# Side-chain substitutions in a minibinder against a DUF4258 domain-containing protein

A tyrosine on a β-strand marks the binding site of the target, a DUF4258 domain-containing protein from Micromonosporaceae, offering both its backbone for hydrogen bonding and its ring for packing. No experiment stands behind the structures or binding outcomes described here; all are computed predictions.

Target sequence: MSPLSVMEVLHAHGVVRRHIGSAMQVAGQDRKGDWLVVALIEDSDDVYTVASARYLDDEEIEAIARIKGD

Starting minibinder, 86 residues: LNFRLFLVLIPKPKPDDDEAERDRAFFEIVRERYERLSPEQRERRRRVLREIAEVSEEEALELARELIRDLGLPEDEIEVYVMRPQ

The predicted pose of the binder on its target:
């Protein structure tokens, strides 16, 4: 997993966000178009720790497409 | 997001590893350790993170590994990246 791809997702438009307590999950595409899900914790204003980053599988991509495609 | 720093922690893969399960388990551990920090520990962490934004790449990685140790995480099993705006 390239940390550059993580940063591209975190700055992308059209991401799907979900809050899990004090943490946040962000799903989006990098510049190559590959889907990632990234989980992060806010340490302070403007500072975050990313503790999860992985590519989505085909089932997850299809689920995202249904949400956005409506 | 407007940001000064991302500290990116990626657990190293193991043979026979389910990537999604490893990733989820690691995130839960990190989140739990973070939630158990005292206000004093959080403030110290913030000060170190601000320093990471200001120093050389080598020094930033050293400080980042210190923060991983402070959470009690196995630094030998984690790839660490410090992502800063230019």
């Amino acid at each position: 997993m390239s940390p550059l791809s993580v940063m591209e997702v975190l700055h992308a438009h059209g991401v799907v966000r979900r809050h899990i307590g004090s943490a946040m999950q962000v799903a989006g595409q990098d510049r190559k178009g590959d889907w990632l899900v990234v989980a992060l914790i806010e340490d302070s204003d403007d500072v975050y720790t990313v503790a999860s980053a992985r590519y989505l599988d085909d089932e997850e991509i299809e689920a995202i497409a249904r949400i956005k495609g409506d | 997001l407007n940001f000064r720093l991302f500290l990116v922690l990626i657990p190293k893969p193991k043979p026979d590893d389910d990537e999604a399960e490893r990733d989820r388990a690691f995130f839960e551990i990190v989140r739990e350790r973070y939630e158990r920090l005292s206000p004093e520990q959080r403030e110290r962490r913030r000060r170190v993170l601000r320093e990471i934004a200001e120093v050389s790449e080598e020094e930033a990685l050293e400080l980042a590994r210190e923060l991983i140790r402070d959470l009690g995480l196995p630094e030998d099993e984690i790839e660490v990246y410090v992502m800063r705006p230019q």

In the starting model, binder strand 1 pairs with the backbone of target D46, Y48 and V50. Binder helix 1 lies across the target's sheet, and helix 2 meets target D43, S44 and V47. Each trial applies script-chosen substitutions to the parent, the best design so far, and is compared with it.

## Strand 1 and the flanking helices

In trial 1, L9→Y is expected to leave binding about as it is. Either residue at this strand 1 position rests against target T49 and forms a backbone hydrogen bond with target V50. Binder Y34 gains a hydrogen bond to target T49, but the new ring finds no additional partner, and the parent stays.

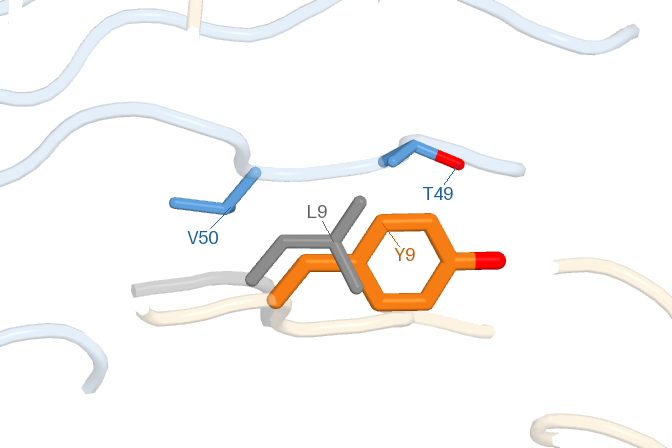
L9→Y beside target T49 and V50, with the old side chain in gray, the new one in orange and target residues in blue. Throughout, dashed lines are the polar contacts of just the one model drawn; only those that persist from model to model count as bonds in the text.

In trial 2, the predicted affinity of the E19→P + R46→A variant is much the same as the parent's. Proline removes a marginal contact between helix 1 and target R54, while alanine in helix 2 only grazes target S44, where arginine packs. Binder D23 also loses its hydrogen bonds to target S52 and A53, suggesting that these polar contacts contribute little. Neither substitution is kept.

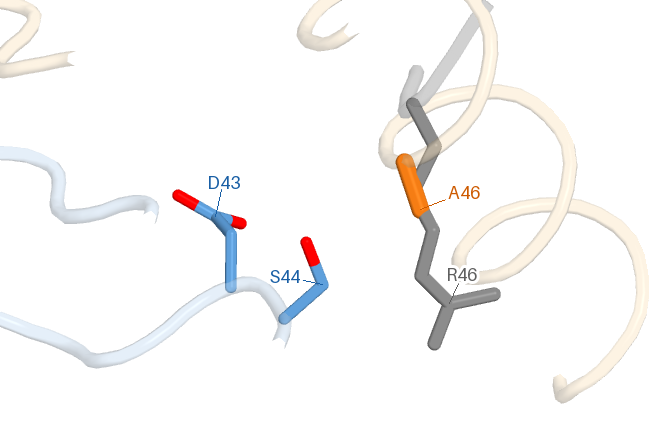
R46→A beside target D43 and S44.

With L49→Y in trial 3, the binder is predicted to hold the target more tightly. Tyrosine preserves the packing of this helix 2 position against target D43 and V47 and adds a hydrogen bond to D43. A ring bearing a hydroxyl plausibly suits a spot where a carboxylate adjoins a nonpolar side chain. Although binder R45 loses its hydrogen bond to target T49, the variant becomes the parent.

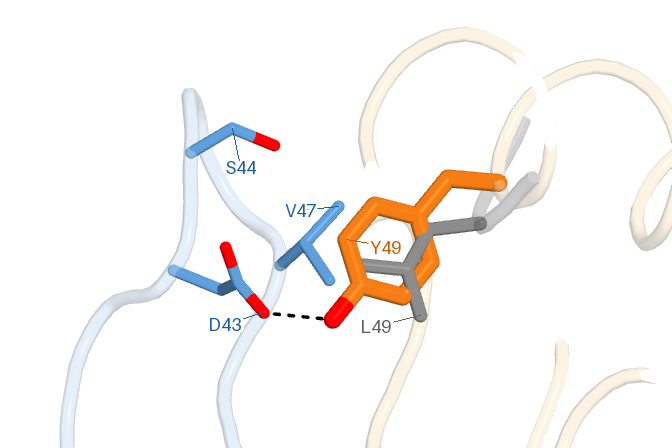
L49→Y near target D43, S44 and V47, with the old binder laid onto the new pose.

In trial 4, F6→M + I10→L + R31→L is expected to improve binding. On strand 1, methionine retains contact with target L10 and Y48 and exchanges target L40 for M7 and V50. Binder residue 10 moves from target P3 to M1 and A53. In helix 1, leucine meets target I41 as arginine does, but without a charge. Better nonpolar fit is a likely explanation, though no substitution can be credited alone. All three are carried forward.

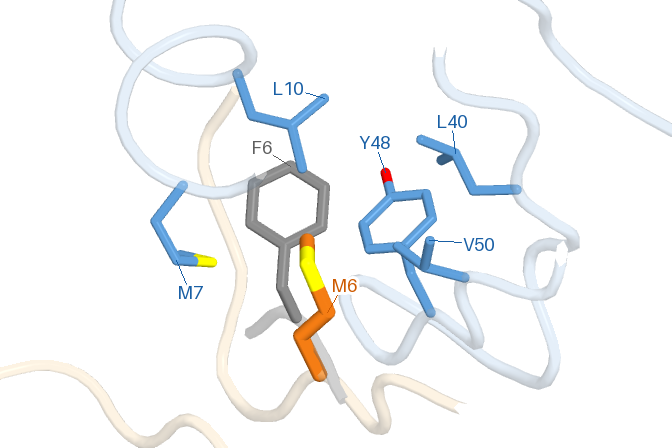
F6→M among target M7, L10, L40, Y48 and V50.

In trial 5, the computed affinity of the M6→I variant roughly matches the parent's. The shorter, branched isoleucine keeps target M7 but no longer reaches target L10, Y48 or V50. The contacts do not explain why this loss costs so little. Methionine stays.

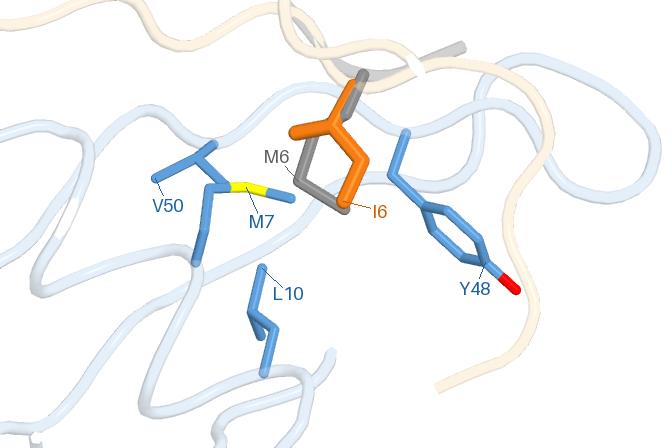
M6→I with target M7, L10, Y48 and V50.

With R4→M + A20→T + F27→Y in trial 6, the binder is modelled as binding less tightly. In the N-terminal loop, methionine keeps the backbone pairing with target D46 but loses arginine's hydrogen bond to the backbone of target D45. In helix 1, threonine still meets target R54, while tyrosine gives up target A23 and bonds to the backbone of target L40. Burying a hydroxyl on this largely nonpolar surface may cost more than the bond returns, but its effect is not isolated. The set is dropped.

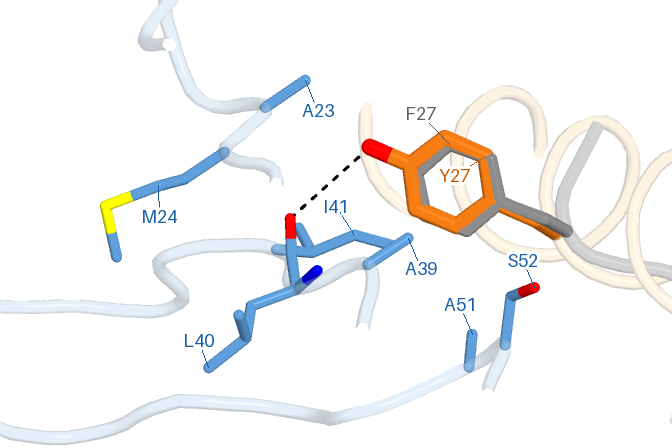
F27→Y with target residues including A23, A39, L40, I41, A51 and S52.

In trial 7, L7→I + E43→A is expected to make little difference to binding. Isoleucine maintains the strand's backbone hydrogen bonds with target Y48 and V50. It loses contact with target T49, which binder L67 picks up, perhaps in compensation. Binder position 43, in helix 2, has no stable target contact as either residue. The parent is retained.

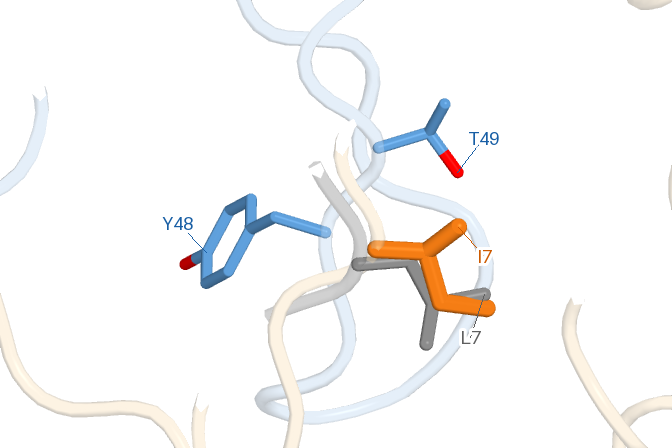
L7→I beside target Y48 and T49.

## Helix 1 and the N-terminal segment

In trial 8, the E35→N variant has about the same predicted affinity as the parent. The helix 1 glutamate forms a hydrogen bond with target S22, a loop residue that the shorter asparagine scarcely reaches. Water may satisfy these groups nearly as well as they satisfy each other. Glutamate remains.

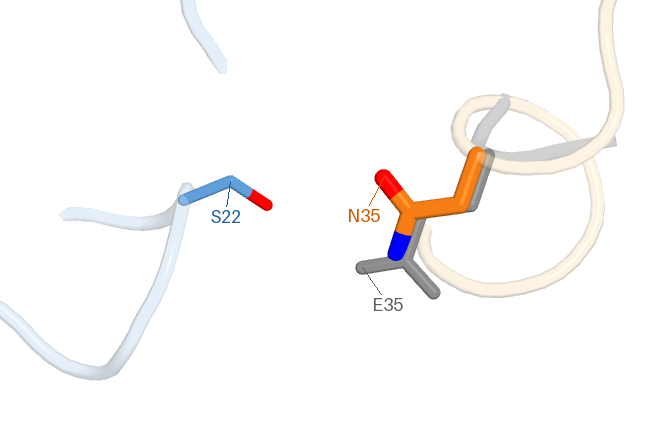
E35→N beside target S22.

With L10→D + V30→A in trial 9, the binder is predicted to bind far less tightly. In the parent, binder L10 lies against target M1 and A53, and V30 in helix 1 covers target A51. The variant cannot be placed reliably on the target, so its contacts are unknown. A charge in a nonpolar contact, a gap under the helix, or both could be responsible. The pair is discarded.

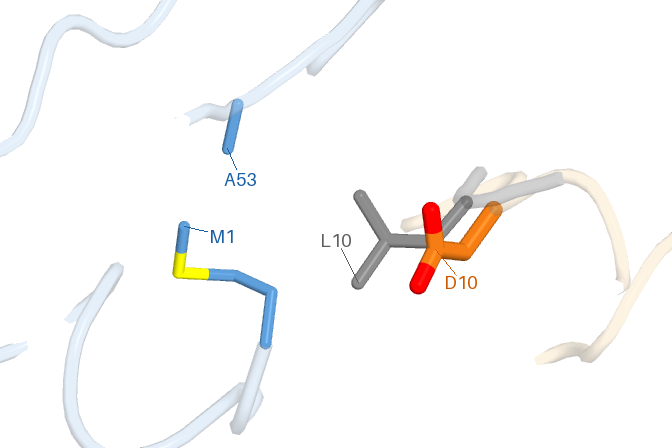
L10→D with target M1 and A53.

In trial 10, R4→H + L5→Y + F26→I is expected to weaken binding. Histidine still pairs with target D46 but loses the bond to the backbone of target D45. Tyrosine stays against target V47, yet the backbone hydrogen bonds from this position to target D46 and Y48 disappear. In helix 1, isoleucine only brushes target A51, where phenylalanine packs. Fraying at the start of strand 1 is a plausible cause, although the three effects cannot be separated. The parent stands.

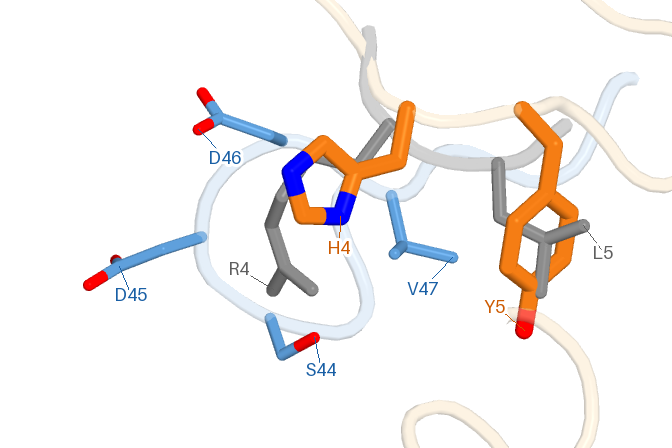
L5→Y + R4→H near target S44, D45, D46 and V47.

In trial 11, the modelled affinity of the N2→H + Y34→T variant is higher than the parent's. Binder residue 2 remains at the fringe of target D46 and Y48. In helix 1, threonine keeps target I41 but gives up tyrosine's packing and hydrogen bonds with target D43 and T49. Elsewhere, binder R4 gains a salt bridge to target D46 and contact with V47, and binder L9 reaches target A51. The benefit may therefore come indirectly, from a resettling of the interface. Both substitutions enter the parent.

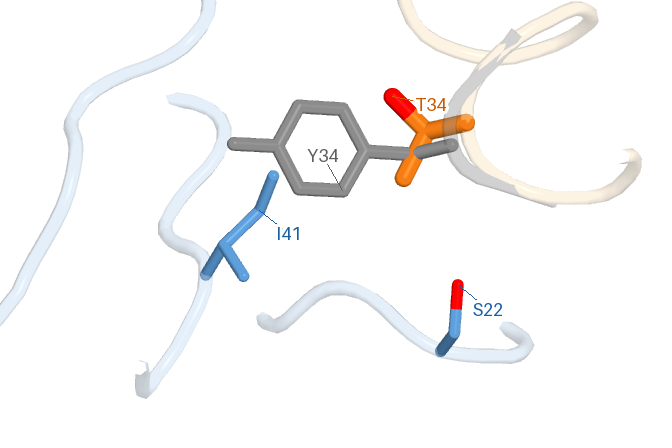
Y34→T near target S22 and I41, with the old binder laid onto the new pose.

With L7→K + F27→L + V30→T in trial 12, predicted binding is far weaker. In this parent, binder L7 rests on target T49, binder V30 meets target A51 and S52, and binder F27 spans a broad patch including target Q25, V37, A39 and R54. No dependable pose emerges for the variant. Shrinking the aromatic side chain while adding charge and polarity probably disrupts the nonpolar layer over the sheet. None of these substitutions is kept.

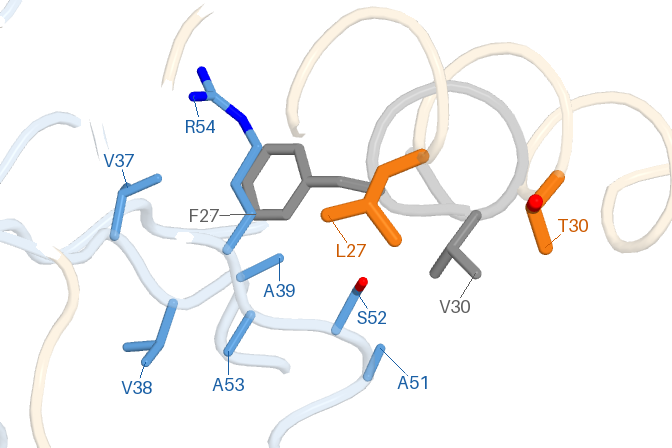
F27→L + V30→T near target V37 to A39 and A51 to R54, with the variant laid onto the earlier design's pose.

## The sheet face and its paired edge

In trial 13, L9→I is expected to weaken binding greatly. Leucine packs against target T49 and A51 and pairs with the backbone of target V50; isoleucine loses all of this and makes a backbone hydrogen bond to target S52. Binder H2 now pairs with target Y48 and binder R4 leaves target D46, suggesting that the strand has slipped out of register. Since the larger tyrosine is tolerated here in trial 1, albeit in an earlier parent, branching at the β-carbon is a likelier problem than size. Leucine stays.

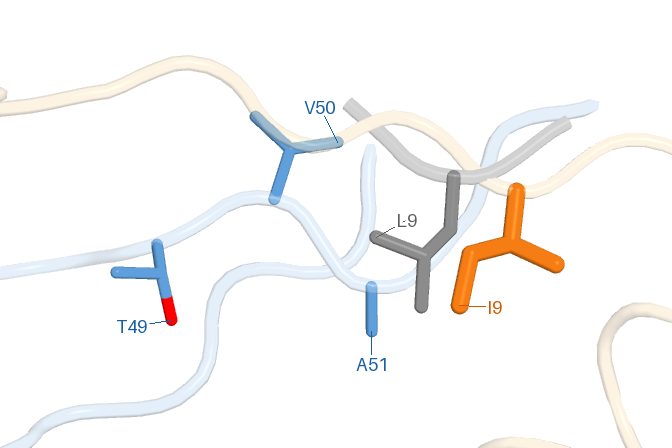
L9→I beside target T49, V50 and A51.

In trial 14, the computed affinity of the R33→A variant is close to the parent's. Neither side chain at this helix 1 position engages the target consistently, and alanine suits a helix, which probably accounts for the tolerance. The substitution is not adopted.

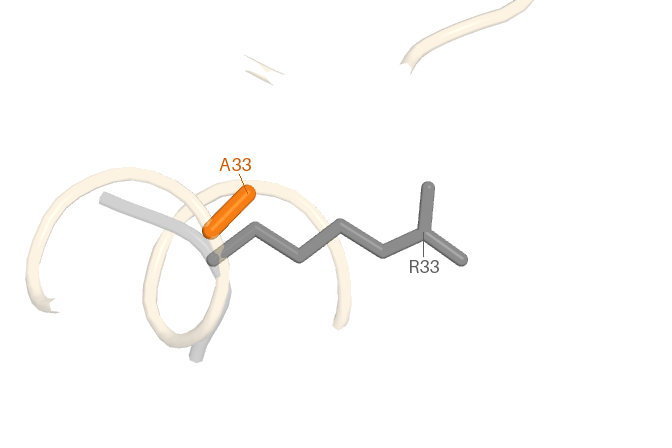
R33→A, with no target residue near enough to be drawn.

With T34→F in trial 15, the binder is predicted to bind more tightly. Threonine reaches only target I41, whereas phenylalanine covers target I41, T49 and A51, and binder L31 gains contact with target A39. The ring restores the bulk of the original tyrosine without its hydroxyl. Together with trial 11, this suggests that the position rewards nonpolar coverage more than hydrogen bonding to target D43. The variant becomes the parent.

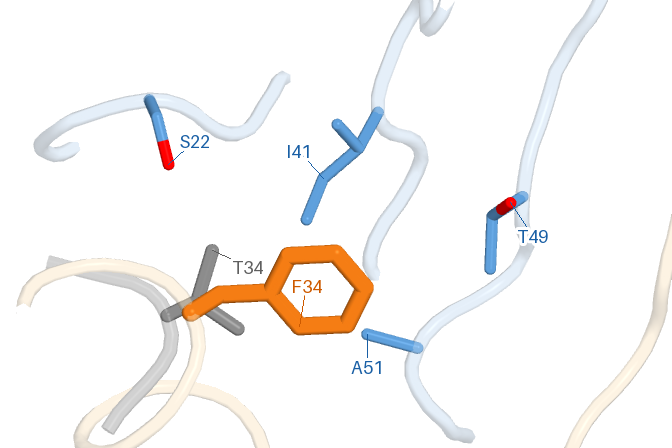
T34→F with target S22, I41, T49 and A51.

In trial 16, L5→M + D23→S + R45→E is expected to weaken binding sharply. Methionine keeps the backbone bond to target Y48 but loses the packing against target V47, while serine in helix 1 still contacts target R54. In helix 2, glutamate abolishes the salt bridge with target D43. Charge reversal near this acidic stretch is a plausible contributor, though it is not tested alone. The parent is kept.

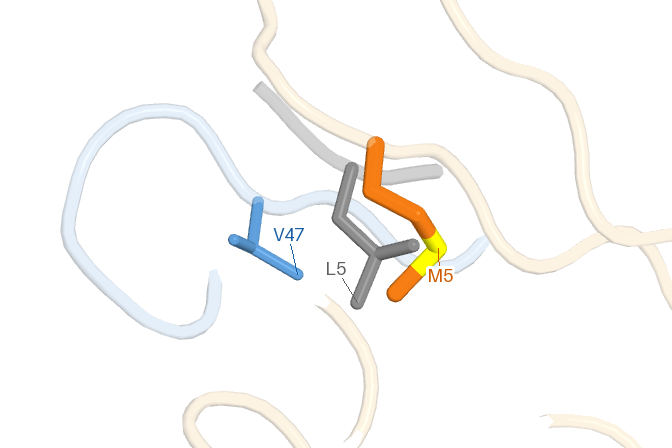
L5→M beside target V47.

## The whole interface

The best design overall comes from trial 15 and is predicted to bind far better than the start, with a confidently modelled interface. It carries N2→H + F6→M + I10→L + R31→L + Y34→F + L49→Y.

Final sequence: LHFRLMLVLLPKPKPDDDEAERDRAFFEIVLERFERLSPEQRERRRRVYREIAEVSEEEALELARELIRDLGLPEDEIEVYVMRPQ

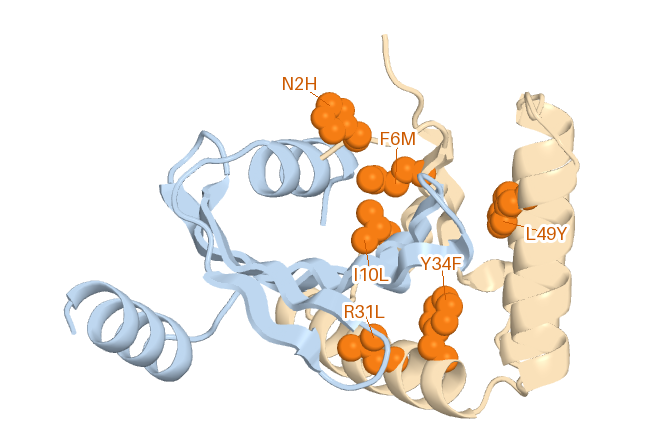
The final complex, with the target in pale blue, the binder in pale orange and side chains that differ from the start as orange spheres.

The predictions favor a binder whose residues 4 to 9 pair in register with target D46, Y48 and V50. Leucine suits binder positions 5, 9 and 10, most clearly 9, while positions 6 and 7 accept more than one nonpolar side chain. Over the target's sheet, they favor a hydrophobic helix face, with phenylalanine at binder positions 27 and 34, valine at 30 and leucine at 31. Beside target D43, they favor binder Y49 and a positive charge at binder position 45.

Binder positions 19, 33, 35, 43 and 46 tolerate the substitutions tried, without predicted gain. The clearest thing to avoid is isoleucine at binder position 9. On the less direct evidence of combined substitutions, the predictions also disfavor charge at binder positions 7 and 10, smaller or more polar residues at 27 and 30, replacement of binder R4 or L5, and an acidic side chain facing target D43.